Reshaping a helical minibinder against a bacterial DUF5619 protein

The target is a bacterial DUF5619 domain-containing protein, possibly a single domain of it. All structures and binding outcomes here come from computer models, and none has been measured.

Target sequence: MKEIEIHTESAPDDYHAAQQIADEIAEKELGEFMLLSWYDKDRDFEAPQHSSECHLDSAIPGYVDYGHNHGAILKIDIDYGRFVYFYRGLDDTQDNEHIFDI

Starting design: DLKKKAKKIIKIMKLIAKELFKKAKSSKEKEIAKEFLDQINEFESFIDDIDDGDEDDKKAFEIFFKYIKRNFIRLLKFFIKIRSQ

The predicted pose of the binder on its target:
């Protein structure tokens, strides 16, 4: 999975502005993509919601776990975890059909 | 009613995504349709848990709903592209 950290000179007003930055990068990296999960630190809001099984003593946040389990290939971190986005590709330029047939 | 309108729209999106999953011809097509269905199921649970009178819940709802709608459009674009072959 590729991880990109963005440090803005002028902080985005909110998650909408940050998402526009992340989406532009995701389009450049992946072509067609789908947003899998994300986190907004300002609101302490994650999507989709963490599915707590009980005392999950894991240090892994729910949105991170969701991204990993659902095929995320790109993580974009804006301003030191203030806004974090996980994407999967829809336009696969690395076709696994030809890995090898021997 | 915010919840009521959202549930109507979600029901339509869910029906379309289920049909796309059913007609999927590859594992990638099934995975993408399944991913959207997983997200919409999470959003349905979220709708049932929120309070329409709570401003924080309303804001979280608007954020989550916007992402569901955007992913639905990307799902449709994906299937249109592969079917327009």
């Amino acid at each position: 999975m590729k991880e990109i950290e963005i440090h803005t000179e002028s902080a985005p007003d909110d998650y909408h502005a940050a998402q526009q930055i992340a989406d532009e990068i995701a389009e450049k990296e992946l072509g067609e993509f789908m947003l899998l999960s994300w986190y907004d630190k300002d609101r302490d809001f994650e999507a989709p919601q963490h599915s707590s099984e009980c005392h999950l003593d894991s240090a892994i946040p729910g949105y991170v776990d969701y991204g990993h389990n659902h095929g995320a290939i790109l993580k974009i971190d804006i301003d030191y975890g203030r806004f974090v986005y996980f994407y999967r590709g829809l336009d696969d330029t690395q076709d696994n059909e030809h890995i090898f047939d021997i | 009613d915010l919840k009521k309108k959202a549930k109507k729209i979600i029901k339509i999106m869910k029906l379309i995504a289920k049909e796309l999953f059913k007609k999927a011809k590859s594992s990638k097509e099934k995975e993408i349709a399944k991913e959207f269905l997983d997200q919409i199921n999470e959003f349905e649970s979220f709708i049932d848990d929120i309070d329409d009178g709570d401003e924080d819940d309303k804001k979280a709802f608007e954020i989550f709903f916007k992402y569901i709608k955007r992913n639905f459009i990307r799902l449709l674009k994906f299937f249109i592209k592969i079917r327009s072959q």

How does the starting design sit? This 85-residue minibinder lays its second and third helices against the target. From the second, Glu31 forms a salt bridge with target Arg88, Glu35 hydrogen-bonds to target Tyr66 and His70, and Gln39 to the backbone of target Leu35. From the third, Ile63 and Tyr67 rest on target Tyr15 and Trp38, while Arg70, Arg74 and Lys81 pair with target Asp23, Glu32 and Asp91. Each step makes replacements in the binder and is compared with the working design, the best so far.

What does Glu31→Ser/Gln39→Leu do? It comes out ahead in the prediction and becomes the working design. Ser31 holds target Arg88 by a hydrogen bond in place of the salt bridge. Leu39 gives up glutamine's backbone bond and lies against target Pro48, while binder Tyr67 gains a bond to the backbone of target Leu36. Leucine plausibly suits this nonpolar patch, but the step cannot separate the two replacements.

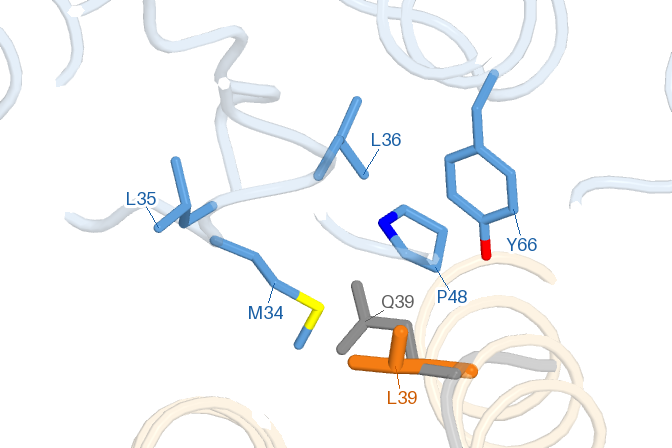
Gln39→Leu, with the old side chain gray, the new one orange, and target residues including Met34, Pro48 and Tyr66 blue. The close-ups each come from a single predicted structure, whose polar contacts are dashed; some don't hold up in repeat predictions, and the text doesn't count them.

How does Phe36→Leu fare? The variant is a poorer predicted binder and is set aside. Phe36 has no consistent contact with the target, and leucine only grazes target Met34. Binder Arg74 loses its salt bridge to target Glu32, so the ring may matter indirectly, by supporting the helices.

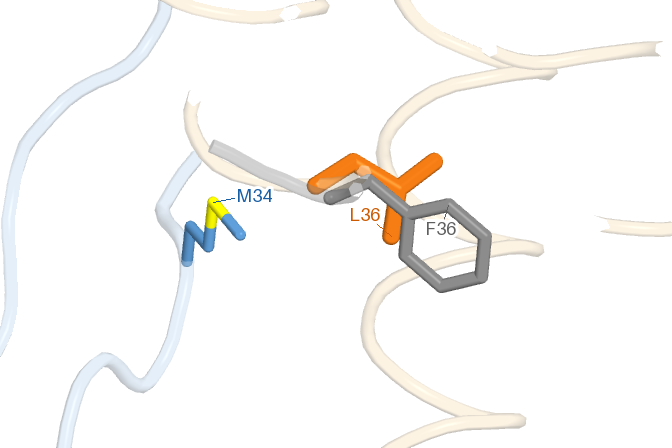
Phe36→Leu beside target Met34.

What about Ser31→Asp/Lys81→His? The pair is expected to reduce affinity and is not kept. Asp31 restores a salt bridge to target Arg88, but the shorter, mostly neutral His81 only brushes target Asp91, with which lysine paired. The lost bridge may outweigh the new one, though either replacement could be responsible.

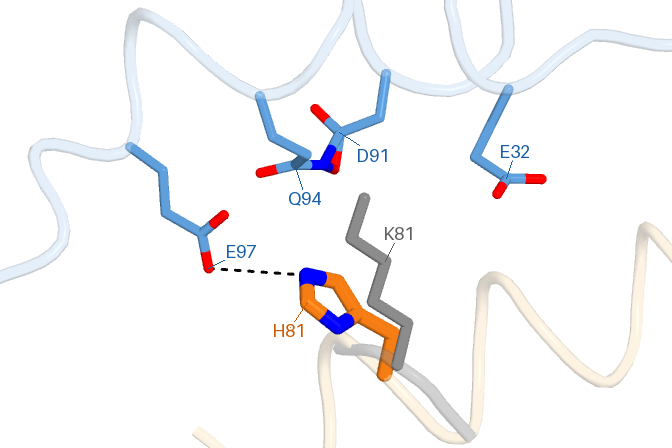
Lys81→His with target Glu32, Asp91, Gln94 and Glu97.

What happens with Glu35→Arg/Lys77→Arg? It falls far behind in the prediction and is dropped. Glu35 had rested on target Met34 and Leu36 and bonded to target Tyr66 and His70, while Lys77 had no lasting contact. The variant cannot be placed reliably, so its contacts are unknown. A long positive side chain near target Arg88 makes Arg35 the likelier cause.

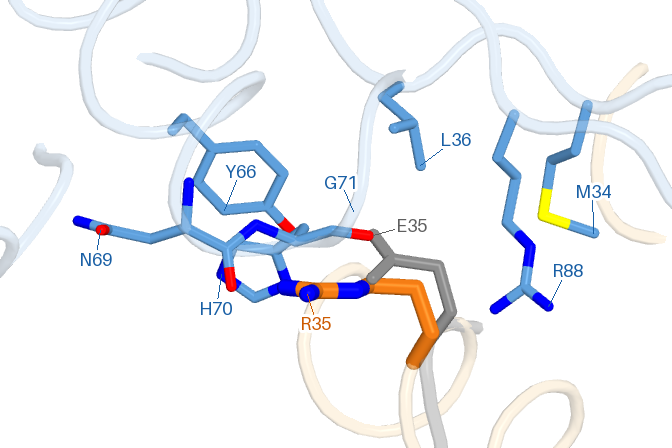
Glu35→Arg, laid onto the earlier design's pose, with target Tyr66, His70 and Arg88.

What is the effect of Phe78→Leu? The prediction puts it behind, so Phe78 stays. Both side chains touch target Leu90, but with leucine, binder Lys28 loses its bond to that residue's backbone and Lys81 its bridge to target Asp91. A broad ring may hold this end of the interface more steadily.

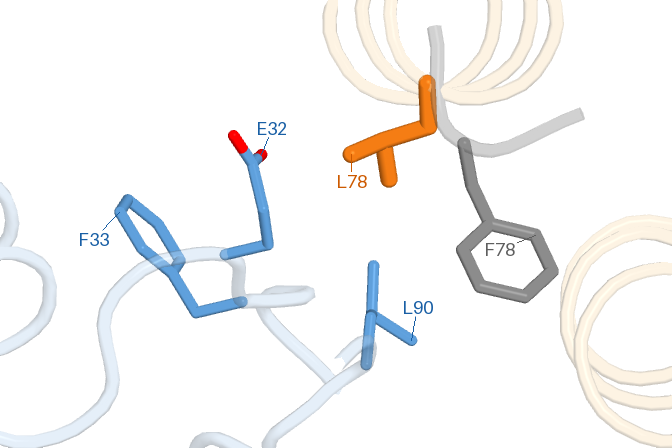
Phe78→Leu with target Glu32, Phe33 and Leu90.

And Lys28→Tyr? Predicted binding is about the same, and lysine remains. Lysine hydrogen-bonds to the target's loop backbone at Leu90 and Asp92. Tyrosine bonds at Gly89 and Asp91 instead and leans on Asp91 and Asp92, apparently an even exchange.

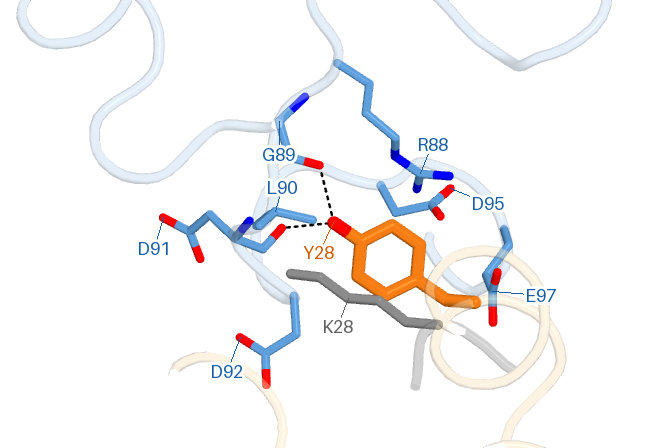
Lys28→Tyr with the target loop from Arg88 to Asp92.

Where does Lys59→Gln/Ala60→Leu land? It is roughly level in the prediction and is not adopted. Gln59 removes a positive charge near target Arg43 and hydrogen-bonds to it, while Leu60 reaches that arginine as well as target Phe45, which alanine already touched. However, binder Ile63 leaves target Phe45 and Tyr67 loses its backbone bond, perhaps cancelling the gains.

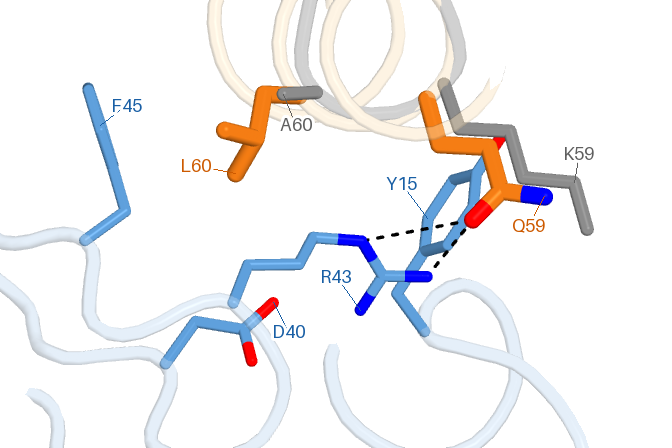
Lys59→Gln/Ala60→Leu, with the old binder laid onto the new pose, beside target Arg43 and Phe45.

What comes of Glu35→Gln/Asp38→Met? This is a much poorer predicted binder and is discarded. Met38 touches target His70, as aspartate did. Gln35 bonds to target Arg88 but loses glutamate's bonds to target Tyr66 and His70 and its contact with target Met34 and Leu36. That points to position 35, although two negative charges disappear together.

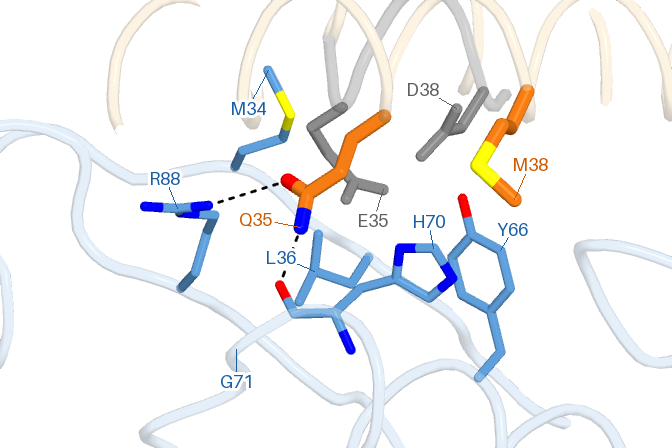
Glu35→Gln/Asp38→Met with target Tyr66, His70 and Arg88.

How does Phe46→Leu compare? It is expected to reduce affinity, so Phe46 is retained. The ring lies against target Gln49, which leucine scarcely reaches. This edge of the site seems to need the larger, flatter side chain.

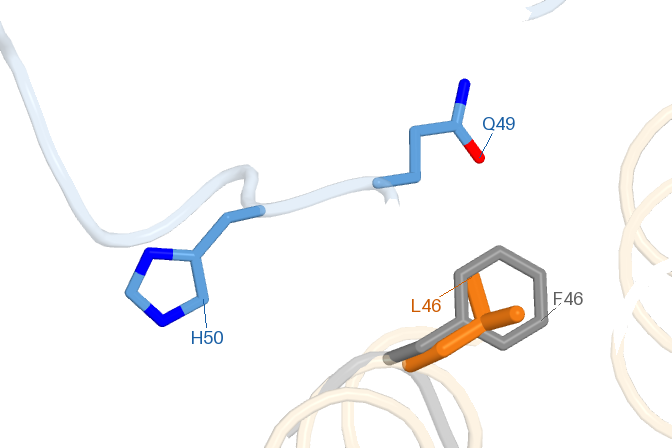
Phe46→Leu with target Gln49 and His50.

What does Phe78→Tyr do? The prediction hardly moves, and the working design stands. Tyrosine covers target Leu90 as phenylalanine does, and its hydroxyl finds no partner. Beside the leucine result, this suggests the aromatic ring is what counts.

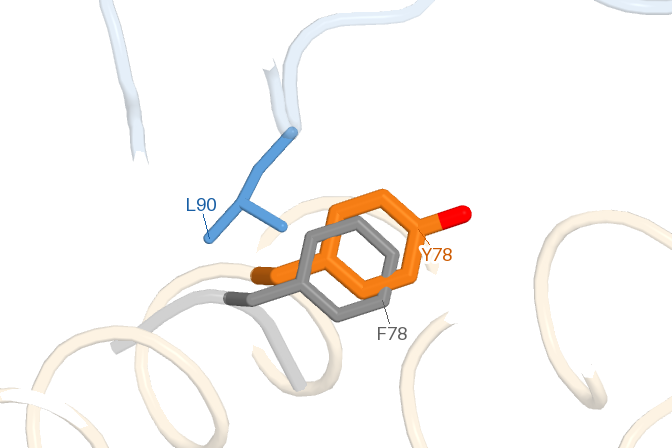
Phe78→Tyr beside target Leu90.

What about Leu39→Phe? Expected affinity is essentially unchanged, and leucine stays. The ring trades target Pro48 for target Leu36 and Trp38. Binder Asp56 gains a salt bridge to target Arg43, while Phe64 leaves target Pro48 and Tyr67 loses its backbone bond. The interface seems to absorb the bulk by rearranging, without net benefit.

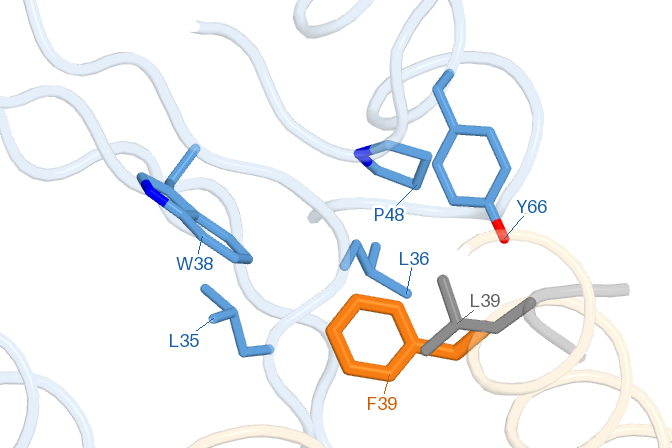
Leu39→Phe with target Leu36, Trp38 and Pro48.

How does Lys28→Asn fare? It gives a better predicted binder, which becomes the working design. Asparagine keeps the bond to the backbone of target Leu90 and gives up the one at Asp92, while binder Lys77 takes over from Arg74 in pairing with target Glu32. The contacts do not clearly explain the gain, though a short, neutral side chain may sit more comfortably near target Arg88.

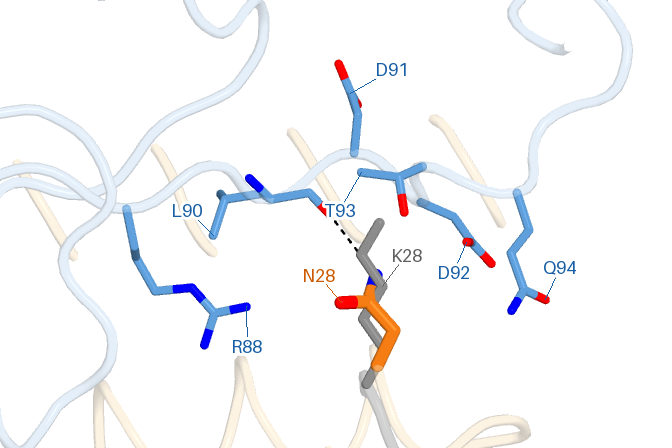
Lys28→Asn with target Arg88, Leu90 and Asp92.

What follows from Asp38→Asn/Ile63→Tyr? The pair comes out behind in the prediction and is left out. Asp38 rests on target His70, which Asn38 only skims. Ile63 nestles among target Tyr15, Trp38, Arg43 and Phe45, whereas tyrosine gains target His16 but loses Tyr15 and Phe45. Either the missing charge or the less compact fit could be the cost.

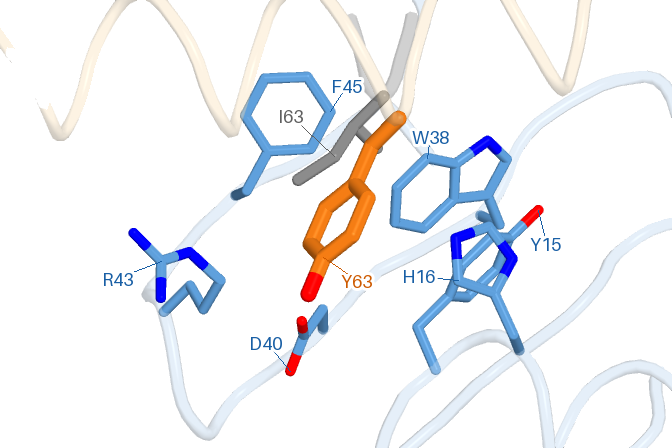
Ile63→Tyr with target Tyr15, His16, Trp38, Arg43 and Phe45.

And Glu35→Leu/Ile63→Glu? This is expected to reduce affinity sharply and is not carried forward. Leu35 still touches target Met34 and His70 but cannot hydrogen-bond to the histidine. Glu63 forms a salt bridge with target Arg43 while abandoning target Trp38 and Phase-forming nonpolar contact with Phe45. Both plausibly hurt, since one removes a polar anchor and the other puts charge beside an aromatic patch.

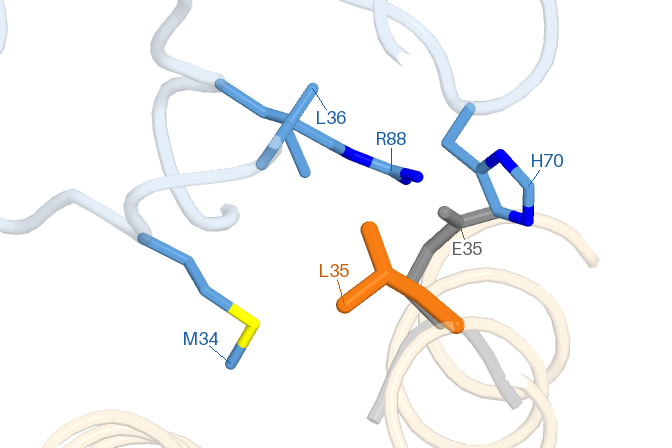
Glu35→Leu with target Met34, Leu36, His70 and Arg88.

What is the effect of Arg70→Glu/Leu75→Val? The prediction places it ahead, and both replacements enter the working design. Glu70 exchanges arginine's bridge to target Asp23 for a hydrogen bond to target Gln19. Valine, like leucine, hardly meets target Met34, but binder Phe36 now reaches that methionine and Leu39 gains target Tyr66. The smaller residue may let the helices settle closer, though neither replacement is tested alone.

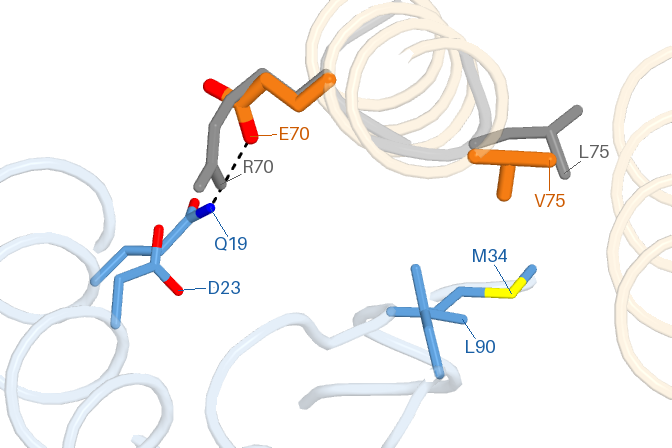
Arg70→Glu/Leu75→Val with target Gln19, Asp23 and Met34.

What happens with Leu39→Phe/Val75→Ile? It ends up far behind in the prediction and is set aside. Phe39 keeps target Met34 and Tyr66 but loses Pro48. Ile75 now presses on target Met34, and binder Phe36 loses its contact there. Since Phe39 alone was neutral in an earlier design, the cause may be Ile75 or their combined bulk around the methionine.

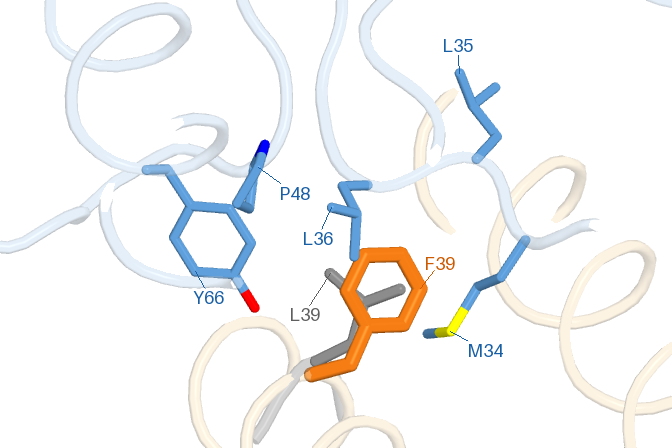
Leu39→Phe with target Met34, Pro48 and Tyr66.

How does Leu39→Tyr/Ile63→Tyr compare? The variant is a far poorer predicted binder, and the working design is unchanged. Tyr39 trades target Pro48 for target Leu36. Tyr63 hydrogen-bonds to target Arg43 but leaves target Trp38 and Phe45, and binder Lys81 loses its bridge to target Asp91. Two large rings may fit less closely than the branched side chains, with each one's share unknown.

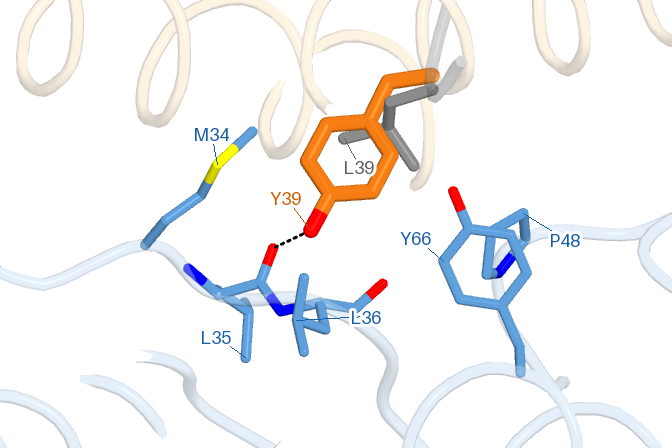
Leu39→Tyr with target Met34, Leu36, Pro48 and Tyr66.

Which design is best overall? It carries Lys28→Asn/Glu31→Ser/Gln39→Leu/Arg70→Glu/Leu75→Val and is a far better predicted binder than the start, with a confidently modelled interface.

Final design: DLKKKAKKIIKIMKLIAKELFKKAKSSNEKSIAKEFLDLINEFESFIDDIDDGDEDDKKAFEIFFKYIKENFIRVLKFFIKIRSQ

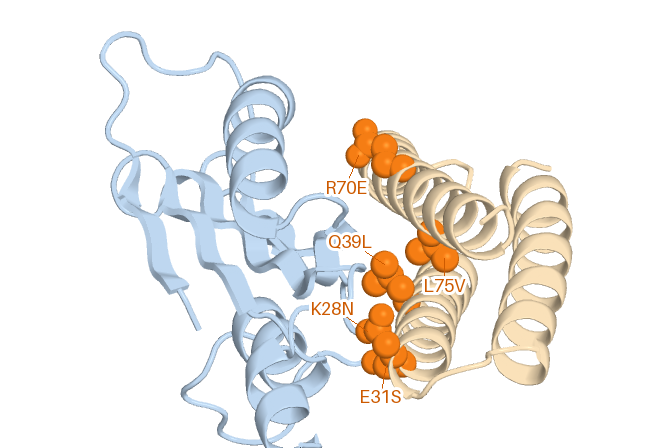
The whole final complex, with the target pale blue, the binder pale orange and the side chains that differ from the start as orange spheres.

What does this target want from a binder? The predictions favor a nonpolar center, with binder Leu39 against target Met34, Pro48 and Tyr66, and Ile63 among target Tyr15, Trp38 and Phe45. Beside them, the untested Tyr67 and Asn71 bond to the backbone of target Leu36 and Leu35. Binder Glu35, hydrogen-bonded to target His70, looks like the key polar anchor: every variant that replaces it falls far behind, though each carries another replacement too.

Around this center, the predictions favor aromatic rings at binder positions 36, 46 and 78, small polar Asn28 and Ser31 near target Arg88, Asp38 against target His70, Lys81 facing target Asp91, and Glu70 together with Val75. They argue against shrinking those rings to leucine, against tyrosine or glutamate at 63, and against adding bulk at 39 and 75 together. A new salt bridge or hydrogen bond is no guarantee of a predicted gain when close nonpolar contact is lost along with it.